Researcher: This site on bacterial dihydrofolate reductase mixes hydrophobic side chains with charged residues and polar loop backbone. A binder has to cover the greasy surface without leaving buried polar groups unpaired.

The target sequence is: MKAIVCADINWGIGKGTGMLFHIPADLKFFKEKTMGSTVIMGRTTFLSLPGQKALPGRKNIVLTRDENWSVENVTVCHGIDGLADIIENGENVFLMGGEAVYNELIDSCDEAYVTRVNADGKAEKFFPDLDRRAGWKLVERSAAQESNGYVFTFDRYVKK

The starting nanobody is: QVQLQESGGGLVQAGGSLRLSCAASGNTDLLYLMGWYRQAPGKEREFVAGITIVDDIYYADSVKGRFTISRDNAKNTVYLQMNSLKPEDTAVYYCAVRESYTYGGAAKLLYWGQGTQVTVSS

Folding the sequences together gives this model.
């Protein structure tokens, strides 16, 4: 399983009810990486999608403890035990957040695509610090890029 | 601040077509999603269609195959082509825009137009 995330210099991903960053190049990267694949997210992240509808062209899995929650065209899982079969039967599986889902499942990932934004977004929600997490190593970093006034890199981490 | 100008509503017979337009102005550099919601009398506002800045397209099940959303980036304008209209499509149609698309837990922000009436007679 692969994580995909946009994080600031402090591994921040969100603040209150507002977005941390708007980076069109990162949205394009996210689409290109995840199109035709399986995506796993928390219920709060799903409800932030346009019209509360599944991401098009991707198999959507929502991890929630709410046993009565269902949505058309969405696979609902109530625990990590239900994910093992999905991961084994799928070629590409991406974990797309939020904070609680990243924290619960990061150790089930073997790879992470991290868009690192060279800014302090003063976040209240965080992705695990892979530079300090045992077993994780930065293996690729793109040239610095700019979009919408933000400087960032596309980083790839692997779990060894 | 984003301002939205809707147009294209009106009266049409069942089976007919209408094309709605919504032009966005103001601070439009931050728009992720442009789309349409509708509200029939006595009902809650419901999602109809949306298109993101990366051309992900979303439709409500009730309109899929009959409605087509598109955008013109140069004009910051979104269009809704409504074909094979039915009396149950009668509603006020609202243009809506959102500043953020998140895959990490950020909140939703929506700006609304004033609405345009669509009436489909049987």
């Amino acid at each position: 399983m692969k994580a995909i995330v946009c994080a600031d210099i402090n591994w921040g991903i969100g603040k209150g009810t507002g977005m941390l960053f708007h980076i069109p190049a990162d949205l394009k990267f996210f689409k290109e990486k995840t199109m035709g694949s399986t995506v796993i997210m928390g219920r709060t992240t799903f409800l932030s999608l346009p019209g509360q509808k599944a991401l098009p062209g991707r198999k959507n899995i929502v991890l929630t403890r709410d046993e009565n929650w269902s949505v058309e065209n969405v696979t609902v899982c109530h625990g990590i035990d239900g994910l093992a079969d999905i991961i084994e039967n799928g070629e590409n599986v991406f974990l797309m957040g939020g904070e609680a889902v990243y924290n619960e499942l990061i150790d089930s990932c073997d790879e992470a695509y991290v868009t690192r934004v060279n800014a302090d977004g003063k976040a209240e929600k965080f992705f695990p610090d892979l530079d300090r997490r045992a077993g994780w190593k930065l293996v690729e970093r793109s040239a610095a890029q700019e979009s919408n006034g933000y400087v960032f890199t596309f980083d790839r981490y692997v779990k060894k | 601040q984003v301002q939205l100008q809707e147009s294209g509503g009106g009266l049409v017979q069942a089976g007919g077509s209408l094309r709605l337009s919504c032009a966005a102005s103001g601070n439009t550099d931050l728009l992720y999603l442009m789309g349409w919601y509708r509200q029939a009398p006595g009902k809650e506002r419901e999602f109809v269609a949306g298109i993101t800045i990366v051309d992900d397209i979303y439709y409500a099940d009730s309109v899929k195959g009959r409605f087509t959303i598109s955008r013109d980036n140069a004009k910051n304008t979104v269009y809704l082509q409504m074909n094979s209209l039915k009396p149950e499509d009668t509603a006020v149609y609202y243009c809506a825009v959102r500043e953020s698309y998140t895959y990490g837990g950020a909140a939703k922000l929506l700006y609304w137009g004033q609405g345009t009436q669509v009436t489909v007679s049987s």

Modeller: Every structure here is computed, and effects on binding are inferred from scoring those modelled interfaces, with nothing measured. Numbering is sequential along each chain, and residues belong to the nanobody unless assigned to the target.

Researcher: What happens with lysine in place of Gly105, in CDR3?

Modeller: The mutant is predicted to bind far worse, so the starting design remains the baseline. Glycine only grazes target Thr45, and with lysine the nanobody cannot be placed reliably. A long, charged side chain may not fit here.

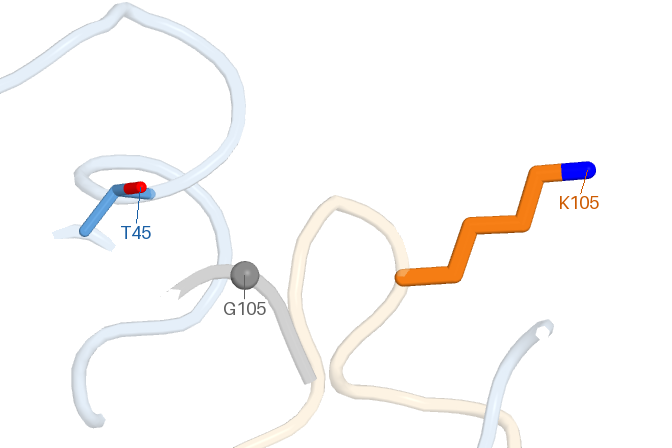
Lysine (orange) in place of Gly105 (gray), overlaid on the baseline pose, with target Thr45 in blue. These views use one predicted model apiece and draw its polar contacts as dashes; the text goes by what most predictions agree on, which may be fewer bonds.

Researcher: What about tryptophan in place of Asp55 in CDR2, with isoleucine in place of Tyr103, leucine in place of Gly104 and histidine in place of Ala106 in CDR3?

Modeller: The calculation strongly disfavors them, and none is kept. Tyr103 lies against target Ile4, Val5, Cys6, Phe30 and Met96 and hydrogen-bonds to target Asp26, while the other three make only light contact. The mutant has no dependable pose. Crowding is plausible, but no single substitution can be blamed.

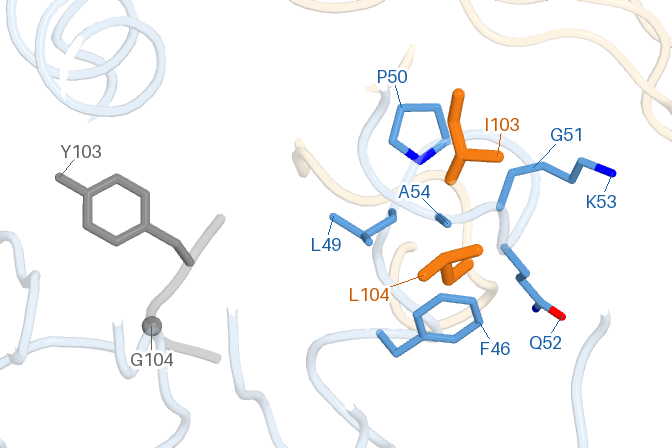
Isoleucine in place of Tyr103 and leucine in place of Gly104, overlaid on the baseline pose, with target Phe46 and Leu49 through Ala54.

Researcher: And serine in place of Leu30, in CDR1?

Modeller: It is predicted to bind better and becomes the baseline. Leucine rests against target His22, which serine scarcely reaches. A small polar group may suit that environment, though the contacts alone do not explain the gain.

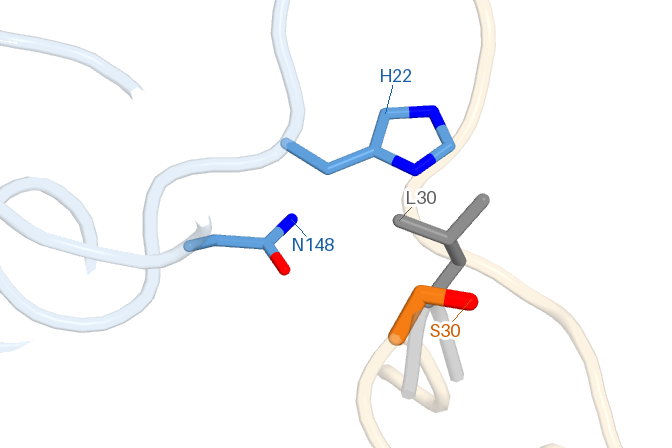
Serine in place of Leu30, with target His22 and Asn148.

Researcher: How does phenylalanine in place of Tyr58, in CDR2, fare?

Modeller: It is superior by the score and is carried forward. The ring keeps its contacts with target Pro50, Lys53 and Pro56 and adds target Leu55, while Tyr103 gains target Leu27. Removing the hydroxyl probably suits this largely nonpolar stretch of loop.

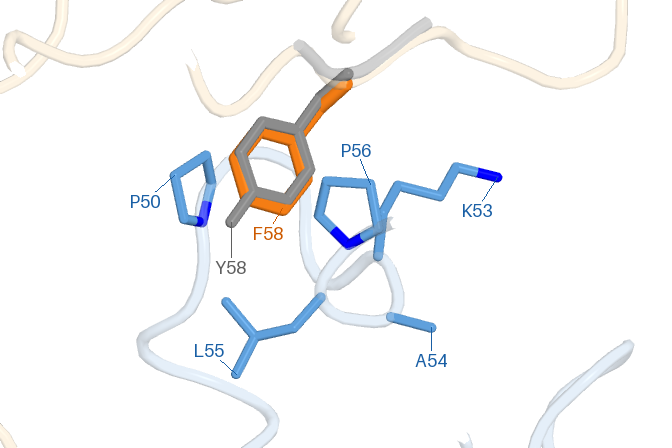
Phenylalanine in place of Tyr58, with target Pro50 and Lys53 through Pro56.

Researcher: What does tryptophan in place of Ala106 do?

Modeller: Predicted binding is worse, so alanine stays. Alanine skims target Gly18, Met19 and Ser48, whereas tryptophan presses against target Ser48, Leu49 and Pro50. Tyr101 gains target Leu27, but Tyr103 loses target Leu27 and Met96, suggesting that the bulky ring makes its contacts by disturbing the rest of CDR3.

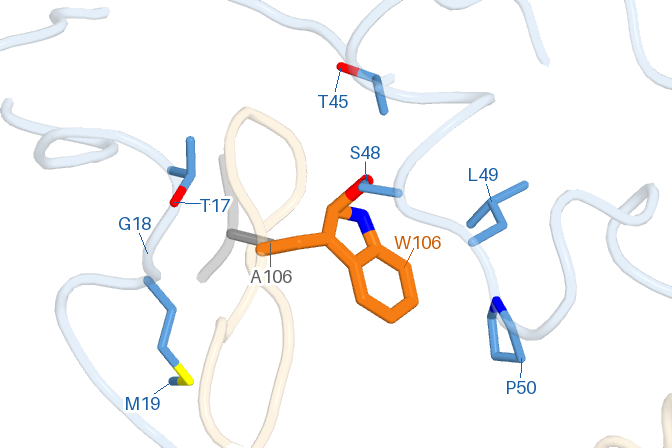
Tryptophan in place of Ala106, with target residues including Met19, Ser48, Leu49 and Pro50.

Researcher: What about glutamine in place of Asp55 with valine in place of Thr102, in CDR3?

Modeller: That pair is far inferior by the score and is dropped. Position 55 still grazes target Lys31, and position 102 still lies against target Met19. Elsewhere, Ile53 in CDR2 loses target Pro24 and Leu27. That lost hydrophobic packing may matter, but it cannot be traced to either substitution alone.

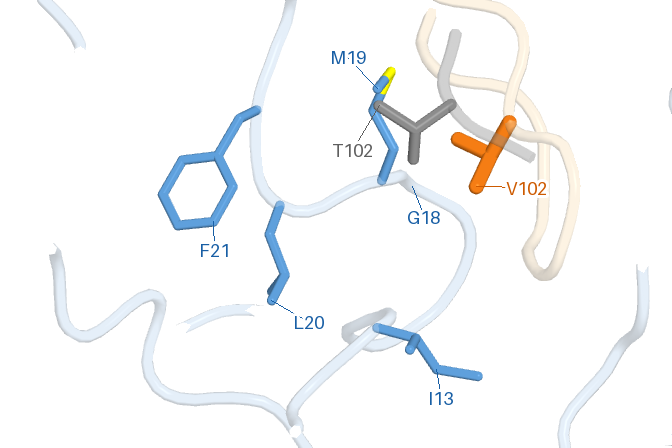
Valine in place of Thr102, with target Ile13 and Gly18 through Phe21.

Researcher: And alanine in place of Tyr103?

Modeller: The score is essentially unchanged, and the baseline keeps tyrosine. Its ring contacts target Leu27, Phe30 and Met96, while alanine has no consistent partner. The contacts do not explain this tolerance, but the ring appears to contribute less than its packing suggests.

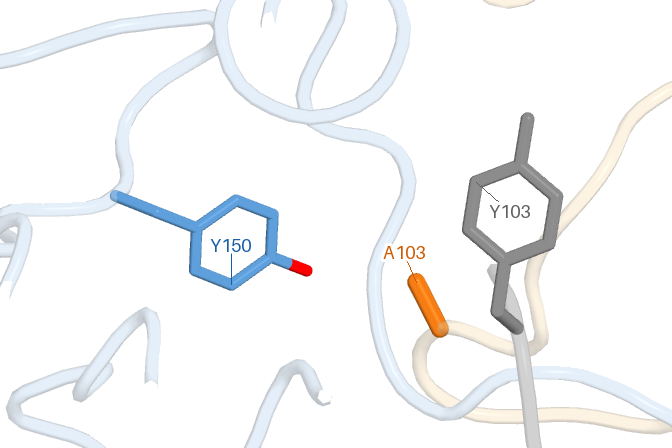
Alanine in place of Tyr103, with the baseline overlaid on the mutant pose and target Tyr150 drawn.

Researcher: What comes of phenylalanine in place of Ile57, in CDR2?

Modeller: The calculation disfavors it, so isoleucine remains. Either side chain only brushes target Pro56. New contacts appear elsewhere, including backbone hydrogen bonds from Asp55 to target Lys31 and from Thr102 to target Ser48, which leaves the decline unexplained.

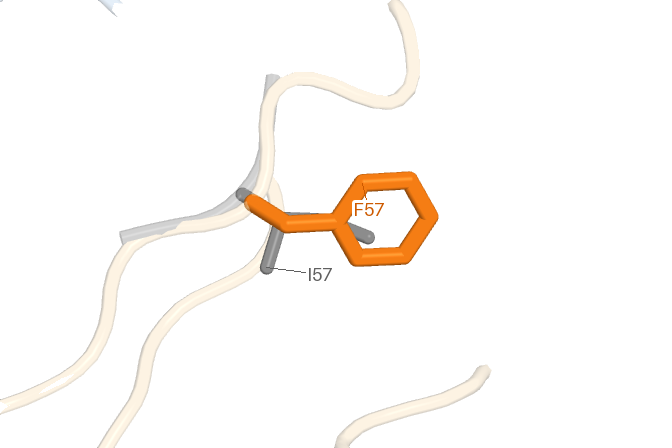
Phenylalanine in place of Ile57, with no target residue near enough to draw.

Researcher: Consider isoleucine in place of Leu31 in CDR1, with asparagine in place of Gly104, serine in place of Gly105 and serine in place of Ala107 in CDR3.

Modeller: This mutant is predicted to bind better, and all four enter the baseline. Positions 31 and 107 keep their faint contacts with target His22 and Thr17, respectively. Asn104 lightly reaches target Val5, Cys6 and Tyr102, beyond glycine's marginal contacts. Ser105 brushes target Gly18, Met19 and Ser48, where glycine has no steady partner. Tyr103 gives up target Leu27 but gains target Val5 and a hydrogen bond to target Asp26. Modest polar side chains may help seat the loop, though the credit belongs to the group.

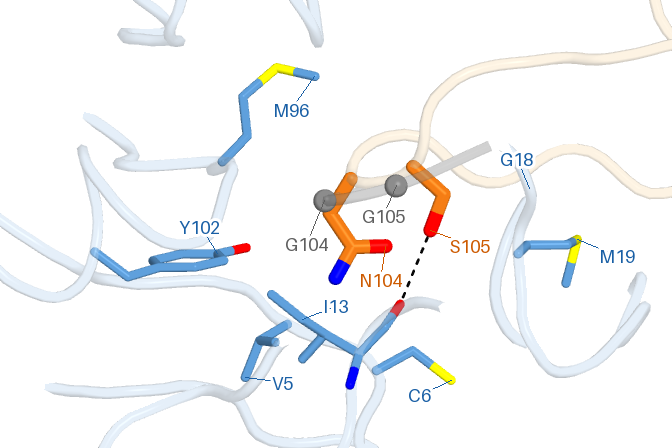
Asparagine in place of Gly104 and serine in place of Gly105, with target residues including Val5, Cys6, Met19 and Tyr102.

Researcher: What about alanine in place of Leu33 in CDR1 and leucine in place of Arg98 in CDR3?

Modeller: The calculation favors the pair, and both are kept. Position 33 largely withdraws from target Pro50, while position 98 trades a hydrogen bond to the backbone of target Ser48 for packing against that proline. Leucine may cover the nonpolar ring better from its new position. Framework Phe47 also gains target Lys53, although Asp61 loses its salt bridge to that lysine.

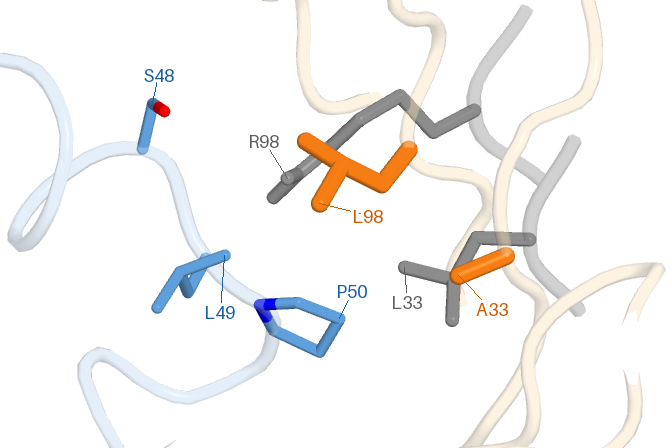
Leucine in place of Arg98 and alanine in place of Leu33, with target Ser48, Leu49 and Pro50.

Researcher: Take glycine in place of Asp55, alanine in place of Phe58, asparagine in place of Tyr101 and tyrosine in place of Ser105.

Modeller: They are predicted to bind far worse, leaving the baseline unchanged. No trustworthy pose emerges. Phe58 covers target Pro50 and Lys53 through Pro56, while the other three make glancing contacts. Losing that ring or adding bulk at 105 could each be costly.

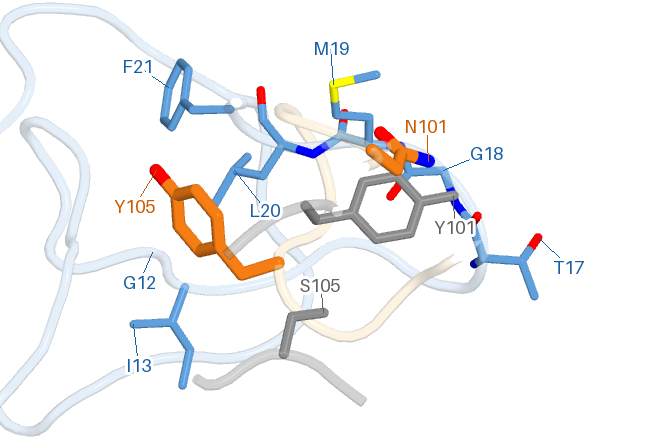
Asparagine in place of Tyr101 and tyrosine in place of Ser105, overlaid on the baseline pose, with target Gly12, Ile13 and Thr17 through Phe21.

Researcher: And alanine in place of Thr52 with valine in place of Ile57, both in CDR2?

Modeller: The mutant is inferior by the score and is set aside. Position 52 loses its slight contact with target Pro50, and position 57 still brushes target Pro56. Such small differences explain little, though the original residues might support the loop's shape.

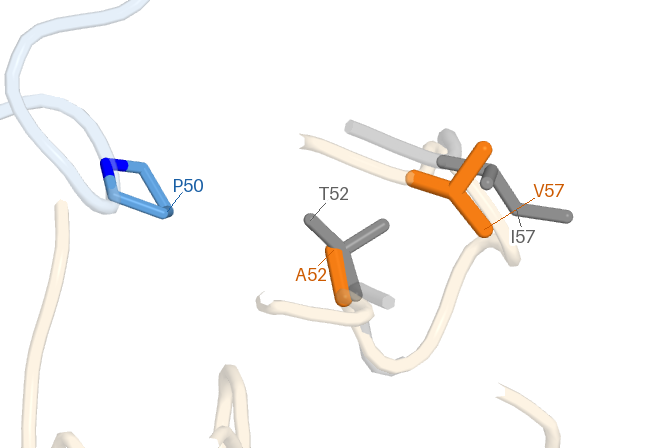
Valine in place of Ile57 and alanine in place of Thr52, with target Pro50.

Researcher: What about aspartate in place of Tyr32 in CDR1, proline in place of Ile53 and asparagine in place of Asp56 in CDR2, and isoleucine in place of Ala106?

Modeller: The calculation heavily disfavors this set, so the baseline holds. Tyr32 contacts target Leu27 and Pro50, Ile53 meets target Pro24 and Leu27, and Ala106 sits against target Thr44. Asp56 forms salt bridges with target Lys31 and Arg58. The mutant's placement is uncertain, so lost packing, lost charge, backbone strain and crowding all remain possible causes.

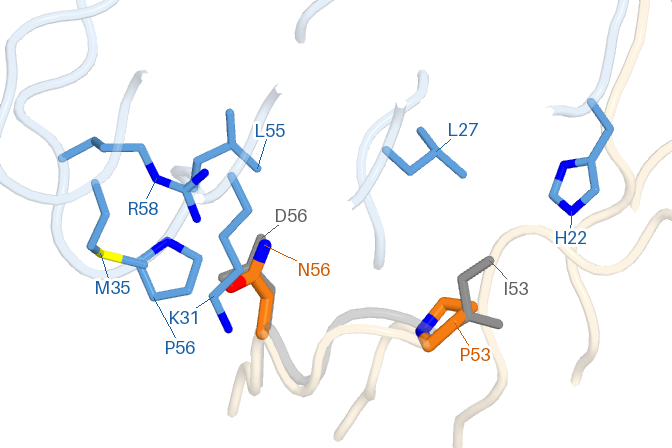
Asparagine in place of Asp56 and proline in place of Ile53, overlaid on the baseline pose, with target residues including Leu27, Lys31 and Arg58.

Researcher: How do phenylalanine in place of Tyr32 and serine in place of Tyr101 fare?

Modeller: Together they are superior by the score and join the baseline. Phe32 preserves the contacts with target Leu27 and Pro50. Where Tyr101 only skims target Met19 and His22, serine hydrogen-bonds to the backbone of target Leu20 and Phe21. Ser100 gains a backbone hydrogen bond to target His22, and Asn104 bonds to the backbone of target Ile4, although Asp56 loses its salt bridge to target Lys31. The smaller residue may let CDR3 approach the target backbone, but its effect is not isolated.

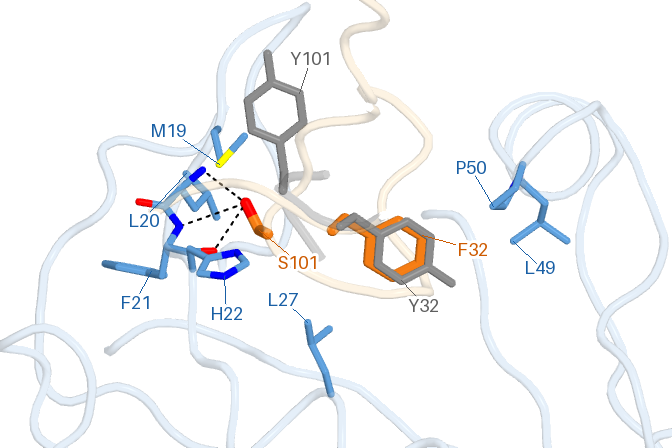
Serine in place of Tyr101 and phenylalanine in place of Tyr32, with target residues including Leu20, Phe21, Leu27 and Pro50.

Researcher: And leucine in place of Ser100, in CDR3?

Modeller: Predicted binding is far worse, and serine stays. Leucine packs against target Leu27 and Pro50, but the pose shifts and the hydrogen bond to target His22 disappears. Ser101 loses its bond to target Phe21, Phe32 leaves target Pro50, and Ser30 leaves target Met19. Regained salt bridges at Asp56 and Asp61 apparently cannot compensate.

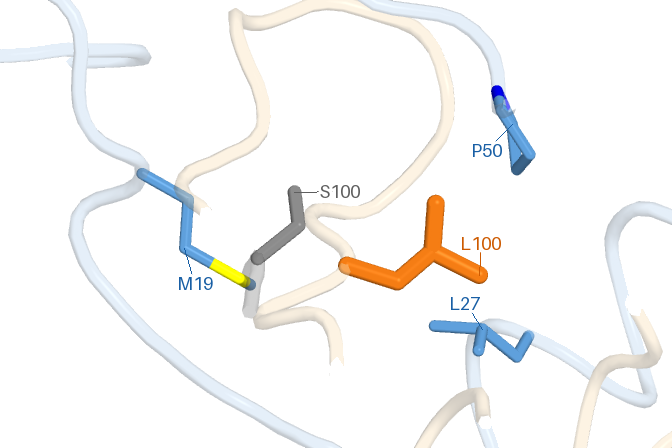
Leucine in place of Ser100, with target Met19, Leu27 and Pro50.

Researcher: Which design is best overall?

Modeller: The baseline with Phe32 and Ser101, which also carries Ser30, Ile31, Ala33, Phe58, Leu98, Asn104, Ser105 and Ser107. It is predicted to bind far better than the start, and its modelled interface is confident.

Its sequence is: QVQLQESGGGLVQAGGSLRLSCAASGNTDSIFAMGWYRQAPGKEREFVAGITIVDDIFYADSVKGRFTISRDNAKNTVYLQMNSLKPEDTAVYYCAVLESSTYNSASKLLYWGQGTQVTVSS

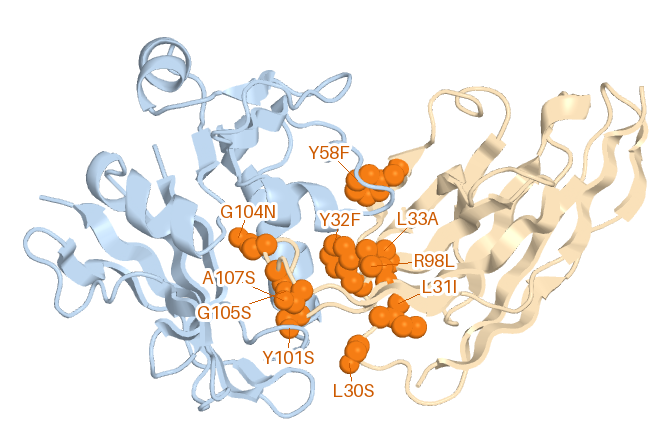
The final complex, with the target pale blue, the nanobody pale orange and side chains that differ from the start as orange spheres.

Researcher: What does this target want from a binder?

Modeller: The predictions favor nonpolar cover for target Leu27 and the target loop from Pro50 to Pro56, supplied by aromatic rings at 32, 47 and 58 and aliphatic side chains at 53, 54 and 98. Alongside them, acidic Asp56 pairs with target Arg58. In CDR3 they favor small polar residues at 100, 101, 104, 105 and 107, which form hydrogen bonds, many to target backbone. Much of this rests on grouped substitutions or contacts alone, and the ring at 103 appears dispensable in the baseline where it alone is removed.

They disfavor bulky side chains at 100, 105 and 106, an aromatic ring at 57, and combinations that strip CDR2 of its packing or charge. Extra contacts alone do not ensure better predicted binding, particularly when they displace their neighbors.